# A nanobody against a Bacteroidales histidine phosphatase family protein

The starting design is a nanobody that lays its long CDR3 loop across its target, a histidine phosphatase family protein from Bacteroidales, with support from CDR1, CDR2 and one face of the framework. All structures and effects here come from comparing computed models, and none has been measured.

Target sequence: MTLYIVRHGQTKENVIRMLQGHMPGNLTELGKDQVRKTAEDLAKRNIRFKCIVSSDLKRAMDSAKIIADRLNLPVVPMTMLRERDWGTYTGTPLSEARDKFYKNGKWDFPLTEHPAETEDQILQRAKMAIAKLSELYPDDNIIVVTHGQFARNMFAANANCSYKEIESFANAEVRLLQK

Starting design: QVQLVESGGGLVQAGGSLRLSCAASGLTSDNYVVAWFRRAPGKEREFVAAIVLSSGETYYADSVKGRFTISRDHAKNTVSLQMNSLRPEDTAVYYCAAVPYSENLTDNLDNEFKYWGQGTRVTVSA

In silico complex, binder last:
């Protein structure tokens, strides 16, 4: 199994530095152009892709559809590929959330009715996602459309290291993950 | 050095209008996002509006959409926030902020709004 991990294109929420989490999100026109360029680059690799598996959040599905239209591939939504859930703090400006809740190199959110996903929880979800994809597509090349923090955690899970050792993803960036 | 200075705050009655200005010195190019944020008493700071200086593209919080307009005056090197149909819940300290704009935005915590003004108070009376 070979995974081509893609972060969705730029959203307006990225531009204003907002914690998106499970928000749908809206691609900017630049975000759509970034994904079109990524789709063209993927088409030029001369690889037989089985399908696109995407986070079901709007910003990821919209990115996946652009790739699917260029490559003539089906899109399979998978909720397990969603971004880190910020819980009650979804939609908070990043600077505000960092100043209040980012301490000693990690997020320390208060417990609420809708708690934020912990670093251990997102890492375990990334391990489960890789295992599920391996079960469904053991001998295939798969395009995976997901989000910045989740993509880092997929690479951290595969390398058995901290996500902080994995470089951040640019919008529409593609990285190869081989199991 | 980038410096942001807000002006135009004050007391206004509900239904009234107010125009905030952000004087942005030290921006040596159009490769910035300039935004307005606000903090109401006892609440967290929230996004209000933003403009990408290079493209003129604008963004608004749902709570202000249709009432507030962000704009840039190239000649005066200012970013303004026109606030119409003001409500008591618009009462807050309003902050101008700036961050370098990049086409390749990462999710790194270091890629957040770097430059902040001191704020200007807006009070909307019933």
């Amino acid at each position: 199994m070979t995974l081509y991990i893609v972060r969705h294109g730029q959203t307006k929420e990225n531009v204003i530095r907002m914690l998106q989490g499970h928000m749908p999100g809206n691609l900017t026109e630049l975000g759509k152009d970034q994904v079109r360029k990524t789709a063209e680059d993927l088409a030029k690799r001369n690889i037989r892709f089985k399908c696109i598996v995407s986070s079901d959040l709007k910003r990821a599905m919209d990115s996946a559809k652009i790739i699917a239209d260029r490559l003539n591939l089906p899109v399979v939504p998978m909720t397990m590929l969603r971004e880190r859930d910020w819980g009650t703090y979804t939609g908070t400006p990043l600077s505000e959330a960092r100043d209040k809740f980012y301490k000693n190199g990690k997020w320390d959110f208060p417990l609420t009715e809708h708690p934020a996903e912990t670093e251990d929880q997102i890492l375990q979800r990334a391990k489960m996602a890789i295992a599920k994809l391996s079960e469904l597509y053991p001998d295939d090349n798969i395009i995976v459309v997901t989000h910045g923090q989740f993509a880092r955690n997929m690479f951290a899970a595969n390398a058995n290291c901290s996500y902080k050792e994995i470089e951040s993803f640019a919008n529409a960036e593609v990285r190869l993950l081989q199991k | 050095q980038v410096q942001l200075v807000e002006s135009g705050g004050g007391l206004v009655q509900a239904g009234g209008s107010l125009r905030l200005s952000c004087a942005a010195s030290g921006l040596t190019s159009d490769n910035y996002v300039v935004a307005w944020f606000r903090r109401a008493p006892g609440k967290e700071r929230e996004f209000v509006a933003a403009i990408v200086l290079s493209s003129g593209e604008t963004y608004y919080a749902d709570s202000v959409k249709g009432r507030f307009t962000i704009s840039r005056d190239h000649a005066k090197n200012t970013v303004s926030l026109q606030m119409n149909s003001l409500r008591p819940e618009d009462t807050a300290v309003y902050y101008c902020a700036a961050v370098p704009y990049s086409e390749n935005l990462t999710d790194n915590l270091d890629n957040e709004f770097k430059y902040w003004g001191q704020g200007t108070r807006v009070t909307v009376s019933a």

Residues are numbered sequentially along each chain, without an antibody numbering scheme. The binder's Val33, Phe47, Val99, Leu105 and Phe113 gather around the target's Val15, Ile16 and Arg17. Binder Asp107 lies against target Gly148, while binder Leu109 meets target Leu94, Tyr102 and Trp107. From the framework, Arg39 and Arg45 form salt bridges with target Glu96.

## Around the target's Val15, Arg17 and Ser95

Round 1. Asn111 in CDR3 makes a backbone hydrogen bond with target Arg17. What does Asn111Trp do?

Prediction: Computed binding goes down. The binder no longer has a reliable placement, so its contacts cannot be read. The large indole ring may not fit this part of the loop. The starting sequence remains the working design.

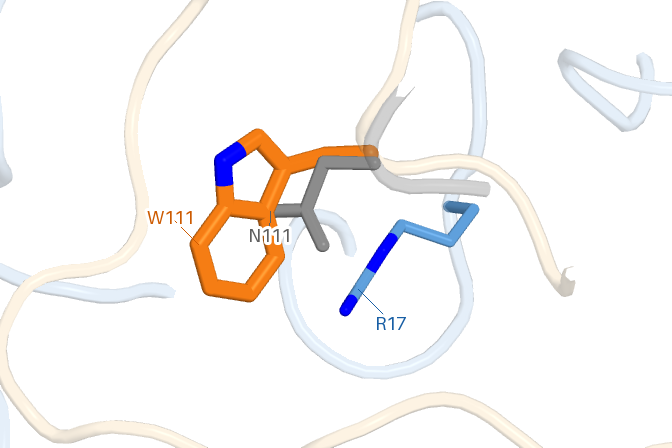
Asn111Trp beside target Arg17, with the old side chain in gray, the new one in orange and the target in blue. Dashes in these pictures mark polar contacts in a single prediction; the text goes by what most predictions agree on, which may be fewer bonds.

Round 2. Val33 in CDR1 rests against target Val15. How does Val33Leu fare?

Prediction: The variant is predicted to bind more weakly, and valine stays. No dependable model of the complex emerges. Leucine is also hydrophobic, but its longer reach may suit this spot less well.

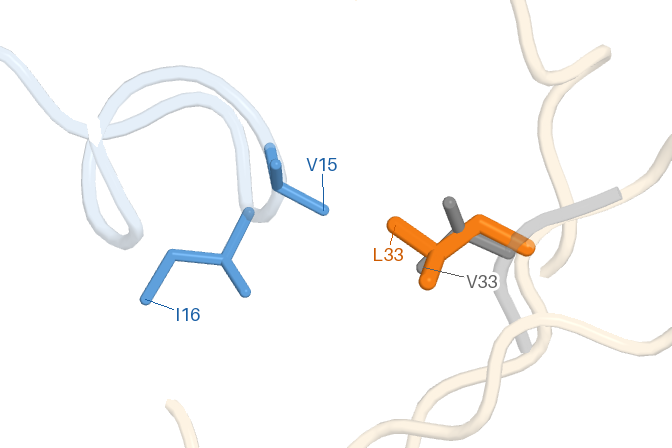
Val33Leu with target Val15 and Ile16.

Round 3. Lys114, near the end of CDR3, has no lasting contact with the target. What follows from Lys114Ala?

Prediction: Computed binding goes up, and Ala114 joins the working design. The alanine only grazes target Ser95. Elsewhere, binder Arg45, Phe47 and Tyr101 gain packing against target Pro93, Met18 and Val15, respectively, although some polar contacts go, including binder Glu112's salt bridge to target Arg98. Removing a long, charged side chain may let the binder settle differently.

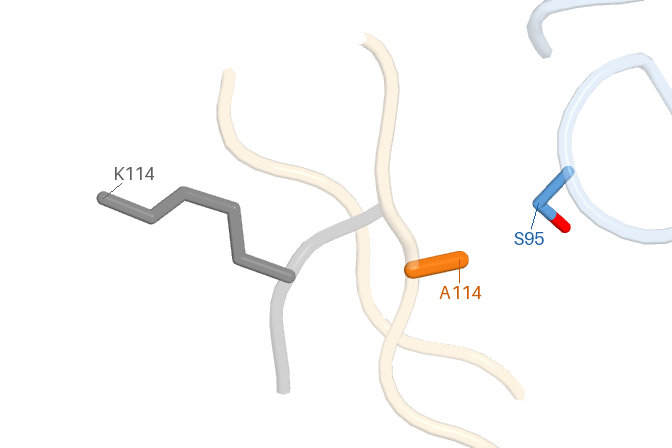
Lys114Ala with target Ser95.

## CDR3 near the target's Gln10 and Leu30

Round 4. Binder Leu105 now sits loosely among target residues that include Arg7, Gln10, Asn14, Val15 and Arg17. What is the effect of Leu105Ile?

Prediction: This design is predicted to bind more tightly and is carried forward. Ile105 fits against target Gln10, Asn14, Val15 and Arg17, and makes a backbone hydrogen bond with target Arg7. Isoleucine branches closer to the main chain, which may steady the loop in a shape that fits here.

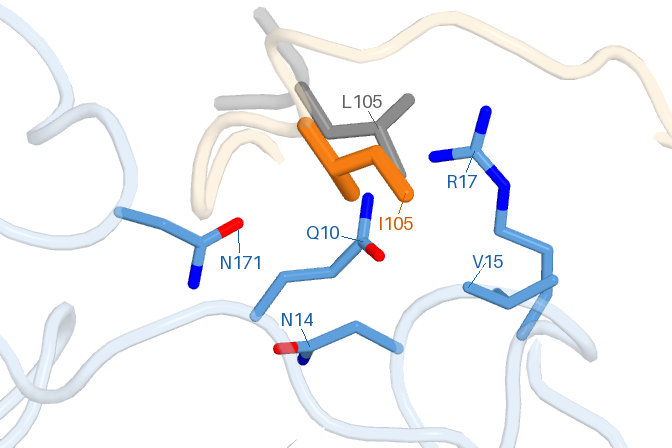
Leu105Ile among target Gln10, Asn14, Val15, Arg17 and Asn171.

Round 5. Binder Ile105 holds those contacts, while binder Glu112 lies against target Leu94 and forms a salt bridge with target Arg17. What happens with Ile105Tyr and Glu112Gln together?

Prediction: The pair lowers computed binding, and neither is kept. Tyr105 still meets target Asn14 and Arg17 but loses the packing against Gln10 and Val15. Neutral Gln112 gives up the salt bridge and merely brushes target Arg98. Either the changed shape or the lost charge could be responsible.

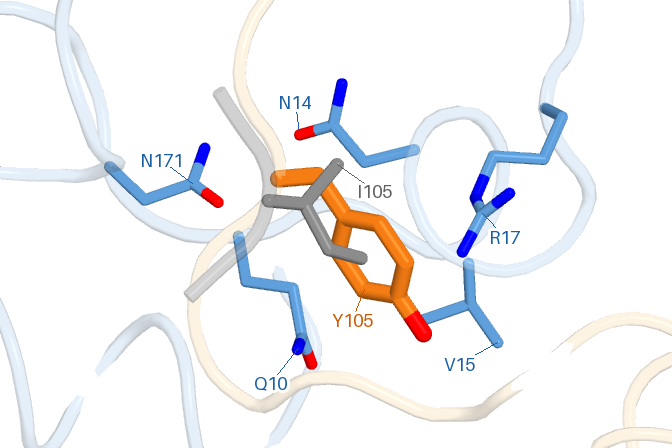
Ile105Tyr among target Gln10, Asn14, Val15, Arg17 and Asn171.

Round 6. Glu103 in CDR3 leans on target Leu30 and has a backbone hydrogen bond with target Gln34. How does Glu103His compare?

Prediction: It is expected to bind more weakly, so glutamate remains. His103 preserves both contacts and adds a backbone hydrogen bond with target Gln10, while binder Tyr60 loses its bond to target Lys12. These contacts do not clearly explain the decline.

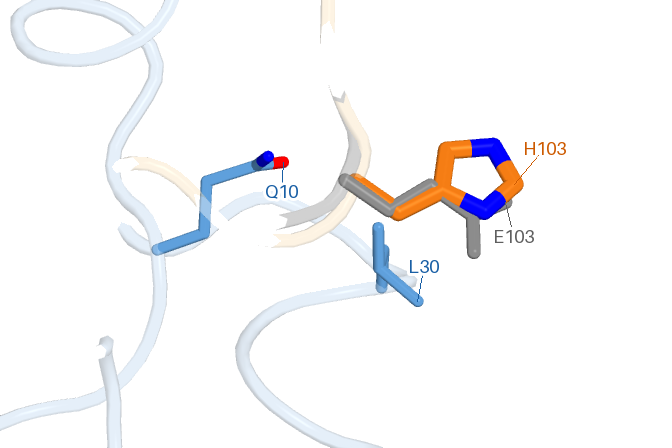
Glu103His with target Gln10 and Leu30.

Round 7. Tyr101 in CDR3 lies against target Val15. What does Tyr101Ile change?

Prediction: Computed binding falls sharply, and tyrosine is retained. Ile101 makes no consistent contact with the target, and binder Asp107 loses its main-chain hydrogen bond with target Phe169. The aromatic ring probably provides reach and loop support that isoleucine cannot.

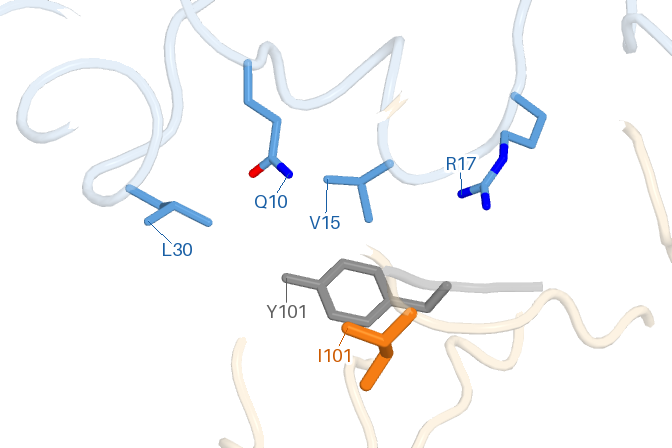
Tyr101Ile with target Gln10, Val15, Arg17 and Leu30.

## CDR3 from the target's aromatic patch to Ala170

Round 8. Binder Leu109 nestles among target Trp86, Leu94, Trp107 and Gln149. What is expected of Leu109Thr?

Prediction: The replacement is predicted to bind more weakly and is set aside. Thr109 keeps target Leu94 and Trp107 and gains a backbone hydrogen bond with target Arg98, but loses Trp86 and Gln149. A shorter, more polar side chain seems to fill this largely hydrophobic patch less well.

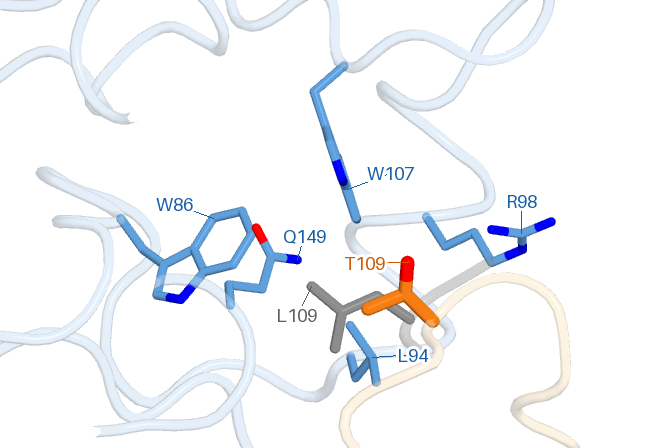
Leu109Thr among target Trp86, Leu94, Arg98, Trp107 and Gln149.

Round 9. Binder Asp110 contacts target Tyr102 and makes a backbone hydrogen bond with target Arg98. Which way does Asp110Tyr move computed binding?

Prediction: It goes down, and aspartate stays. Tyr110 only skims those target residues, and framework Glu44 and Arg45 lose packing against target Thr92, Pro93 and Glu96. The bulky ring may shift the binder enough to loosen its framework face.

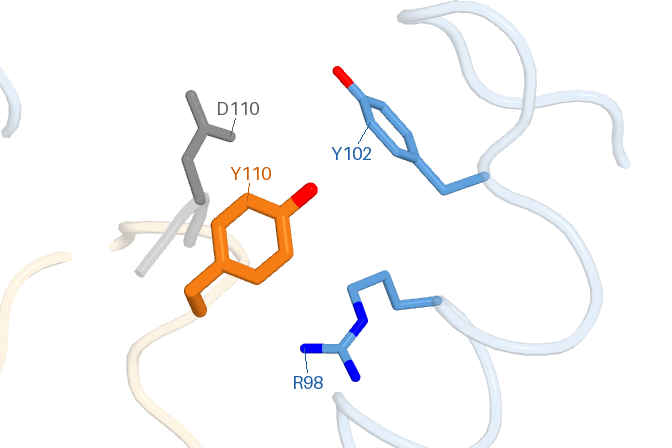
Asp110Tyr with target Arg98 and Tyr102, the old binder laid onto the new pose.

Round 10. Binder Glu103 contacts target Leu30 and Gln34, and binder Leu109 occupies the patch around target Trp86 and Trp107. What comes of combining Glu103Trp and Leu109Tyr?

Prediction: Much weaker binding is predicted, and both replacements are dropped. The complex cannot be modelled with confidence. Crowding by the larger rings is plausible, but it cannot be assigned to either position.

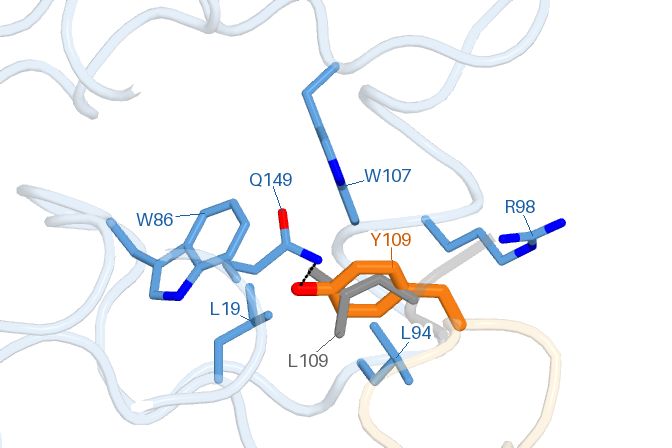
Leu109Tyr among target Leu19, Trp86, Leu94, Arg98, Trp107 and Gln149.

Round 11. Asn104 in CDR3 makes only light contact with target Ala170. What does Asn104Gly do?

Prediction: Computed binding goes down steeply, so asparagine is kept. Gly104 brushes target Gln34, Ala170 and Asn171, while framework Glu44 and Arg45 again lose packing. Glycine allows many more backbone conformations, so the cost may lie in a less well defined loop.

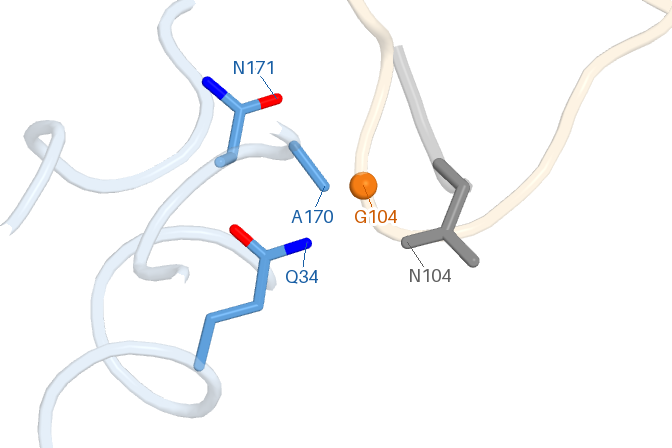
Asn104Gly with target Gln34, Ala170 and Asn171.

## CDR1 and CDR3 over the target's Val15 and Arg17

Round 12. Binder Tyr101 still rests on target Val15. How does Tyr101Asp fare?

Prediction: The variant is predicted to bind far more weakly and is discarded. It has no trustworthy bound arrangement. Both a branched hydrophobic residue and a small acid have now done poorly here, suggesting that tyrosine's size or flat shape matters.

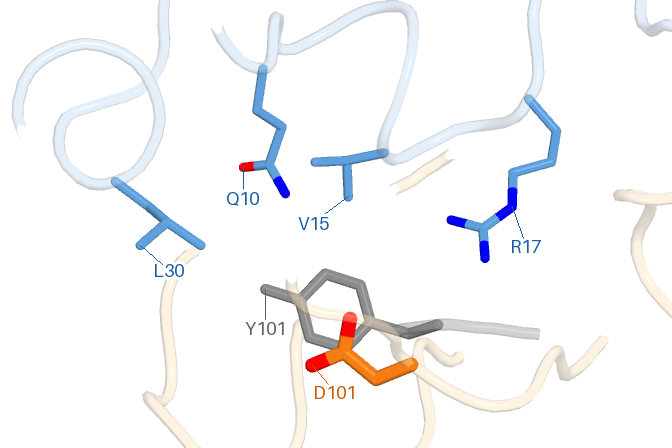
Tyr101Asp with target Gln10, Val15, Arg17 and Leu30.

Round 13. Binder Val33 also touches target Val15. What follows from Val33Phe?

Prediction: There is a large drop in computed binding, and valine remains. The binder's position becomes uncertain. Taken with the leucine result, this suggests limited room for a larger side chain at position 33.

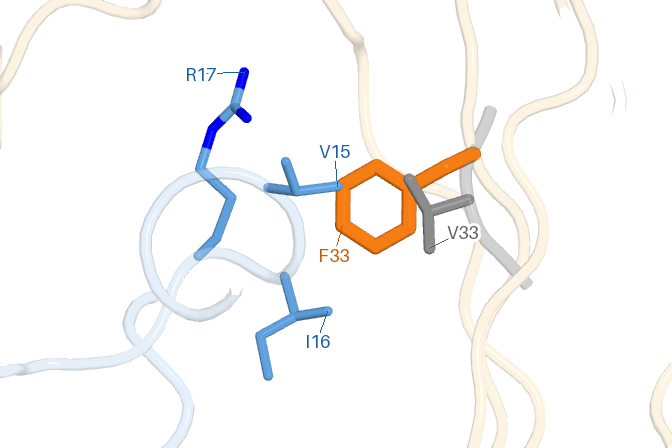
Val33Phe with target Val15, Ile16 and Arg17.

Round 14. Ser102 in CDR3 just reaches target Gln10. What is the effect of Ser102Arg?

Prediction: Tighter binding is predicted, and Arg102 enters the working design. It makes a backbone hydrogen bond with target Gln10, although its positive charge lies near target Arg17. Binder Glu44, Tyr59 and Asp107 gain packing against target Tyr89, Val15 and Arg152, respectively. A better overall fit may outweigh the local repulsion.

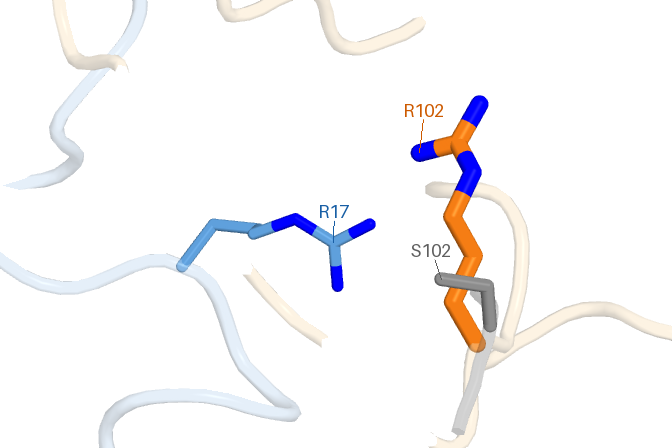
Ser102Arg beside target Arg17.

Round 15. Binder Val33 sits on target Val15, and Val99 in CDR3 sits on target Arg17. What happens with Val33Leu plus Val99Tyr?

Prediction: Computed binding goes down by a wide margin, and both valines stay. Each new residue keeps its predecessor's partner, but binder Arg102 loses its bond to target Gln10, and framework packing against target Tyr89 and Pro93 disappears. Added bulk may displace the binder. Val33Leu was unfavorable alone in an earlier design, while the share due to Val99Tyr is unknown.

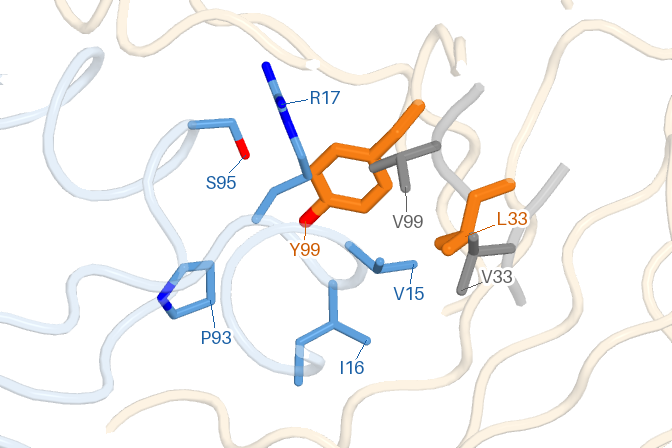
Val99Tyr and Val33Leu with target Val15, Ile16, Arg17, Pro93 and Ser95.

## CDR3 beside the target's Ser168 and Ser95

Round 16. Binder Asp107 fits against target Gly148 and Ser168, hydrogen bonds with target Gln149 and Phe169, and forms a salt bridge with target Arg152. How does Asp107Gln compare?

Prediction: It is predicted to bind much more weakly, so aspartate is retained. Gln107 makes only glancing contacts, without the hydrogen bonds or salt bridge, and binder Leu109 loses its packing against target Gln149. The longer, neutral amide probably matches neither the spacing nor the charge of this site.

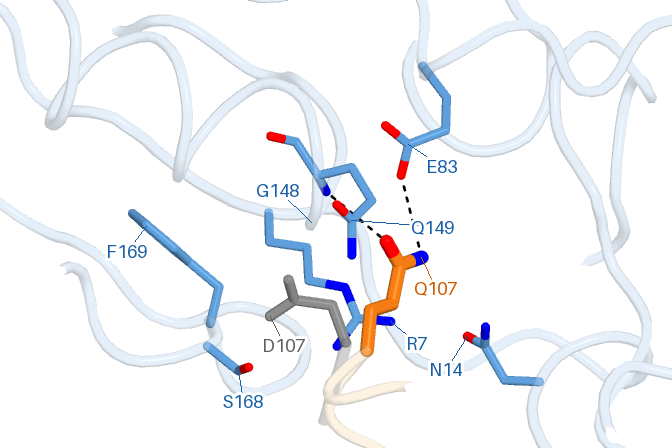
Asp107Gln among target Arg7, Asn14, Glu83, Gly148, Gln149, Ser168 and Phe169.

Round 17. Binder Thr106 lightly touches target Arg7, Ser168 and Phe169, and binder Phe113 now only grazes target Ser95. What do Thr106Ser and Phe113Asp do together?

Prediction: Computed binding goes up, and both are kept. Ser106 hydrogen bonds with target Ser168, and Asp113 forms a salt bridge with target Arg98, despite lying near target Asp99. Binder Asp107 loses its salt bridge to target Arg152 but stays packed there. Exchanging loose contacts for defined polar ones may explain the gain, though neither replacement can be credited alone.

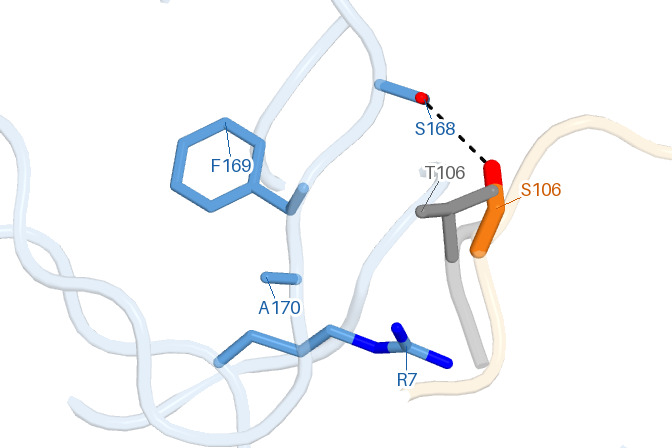
Thr106Ser with target Arg7, Ser168, Phe169 and Ala170.

## The whole interface

The best design overall carries Ser102Arg, Leu105Ile, Thr106Ser, Phe113Asp and Lys114Ala. It is predicted to bind far more tightly than the starting design, and its interface is modelled with confidence.

Final design: QVQLVESGGGLVQAGGSLRLSCAASGLTSDNYVVAWFRRAPGKEREFVAAIVLSSGETYYADSVKGRFTISRDHAKNTVSLQMNSLRPEDTAVYYCAAVPYRENISDNLDNEDAYWGQGTRVTVSA

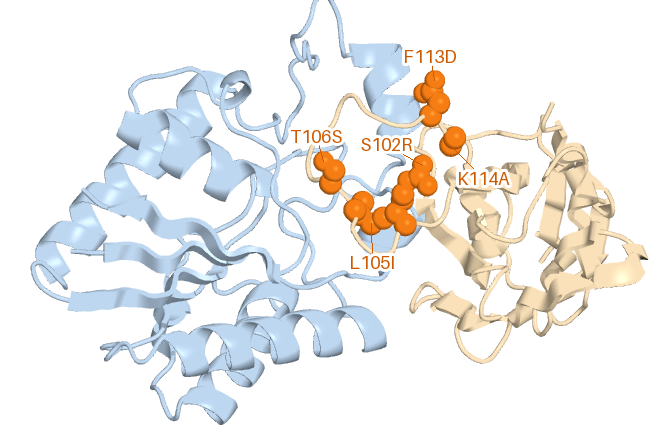
The final complex, with the target in pale blue, the binder in pale orange and the side chains that differ from the start as orange spheres.

The predictions favor a binder whose CDR3 carries the interface, backed by framework packing against target Pro93 and salt bridges to target Glu96 and Lys100. Around target Val15 and Arg17, they favor compact valine at binder position 33, tyrosine at 101 and isoleucine at 105, with arginine at 102 alongside. Leucine at 109 suits the target's tryptophan-lined patch, and a short, acidic aspartate at 107 suits the site by target Gln149 and Arg152. Serine at 106 and aspartate at 113 are favored as a pair, and alanine is preferred to lysine at 114.

The predictions argue against extra bulk at binder position 33, large aromatic rings at 110 or 111, histidine in place of Glu103 and glycine at 104. Among the costliest modelled changes, and so the first to avoid, are those that give up the ring of binder Tyr101 or the short carboxylate of binder Asp107.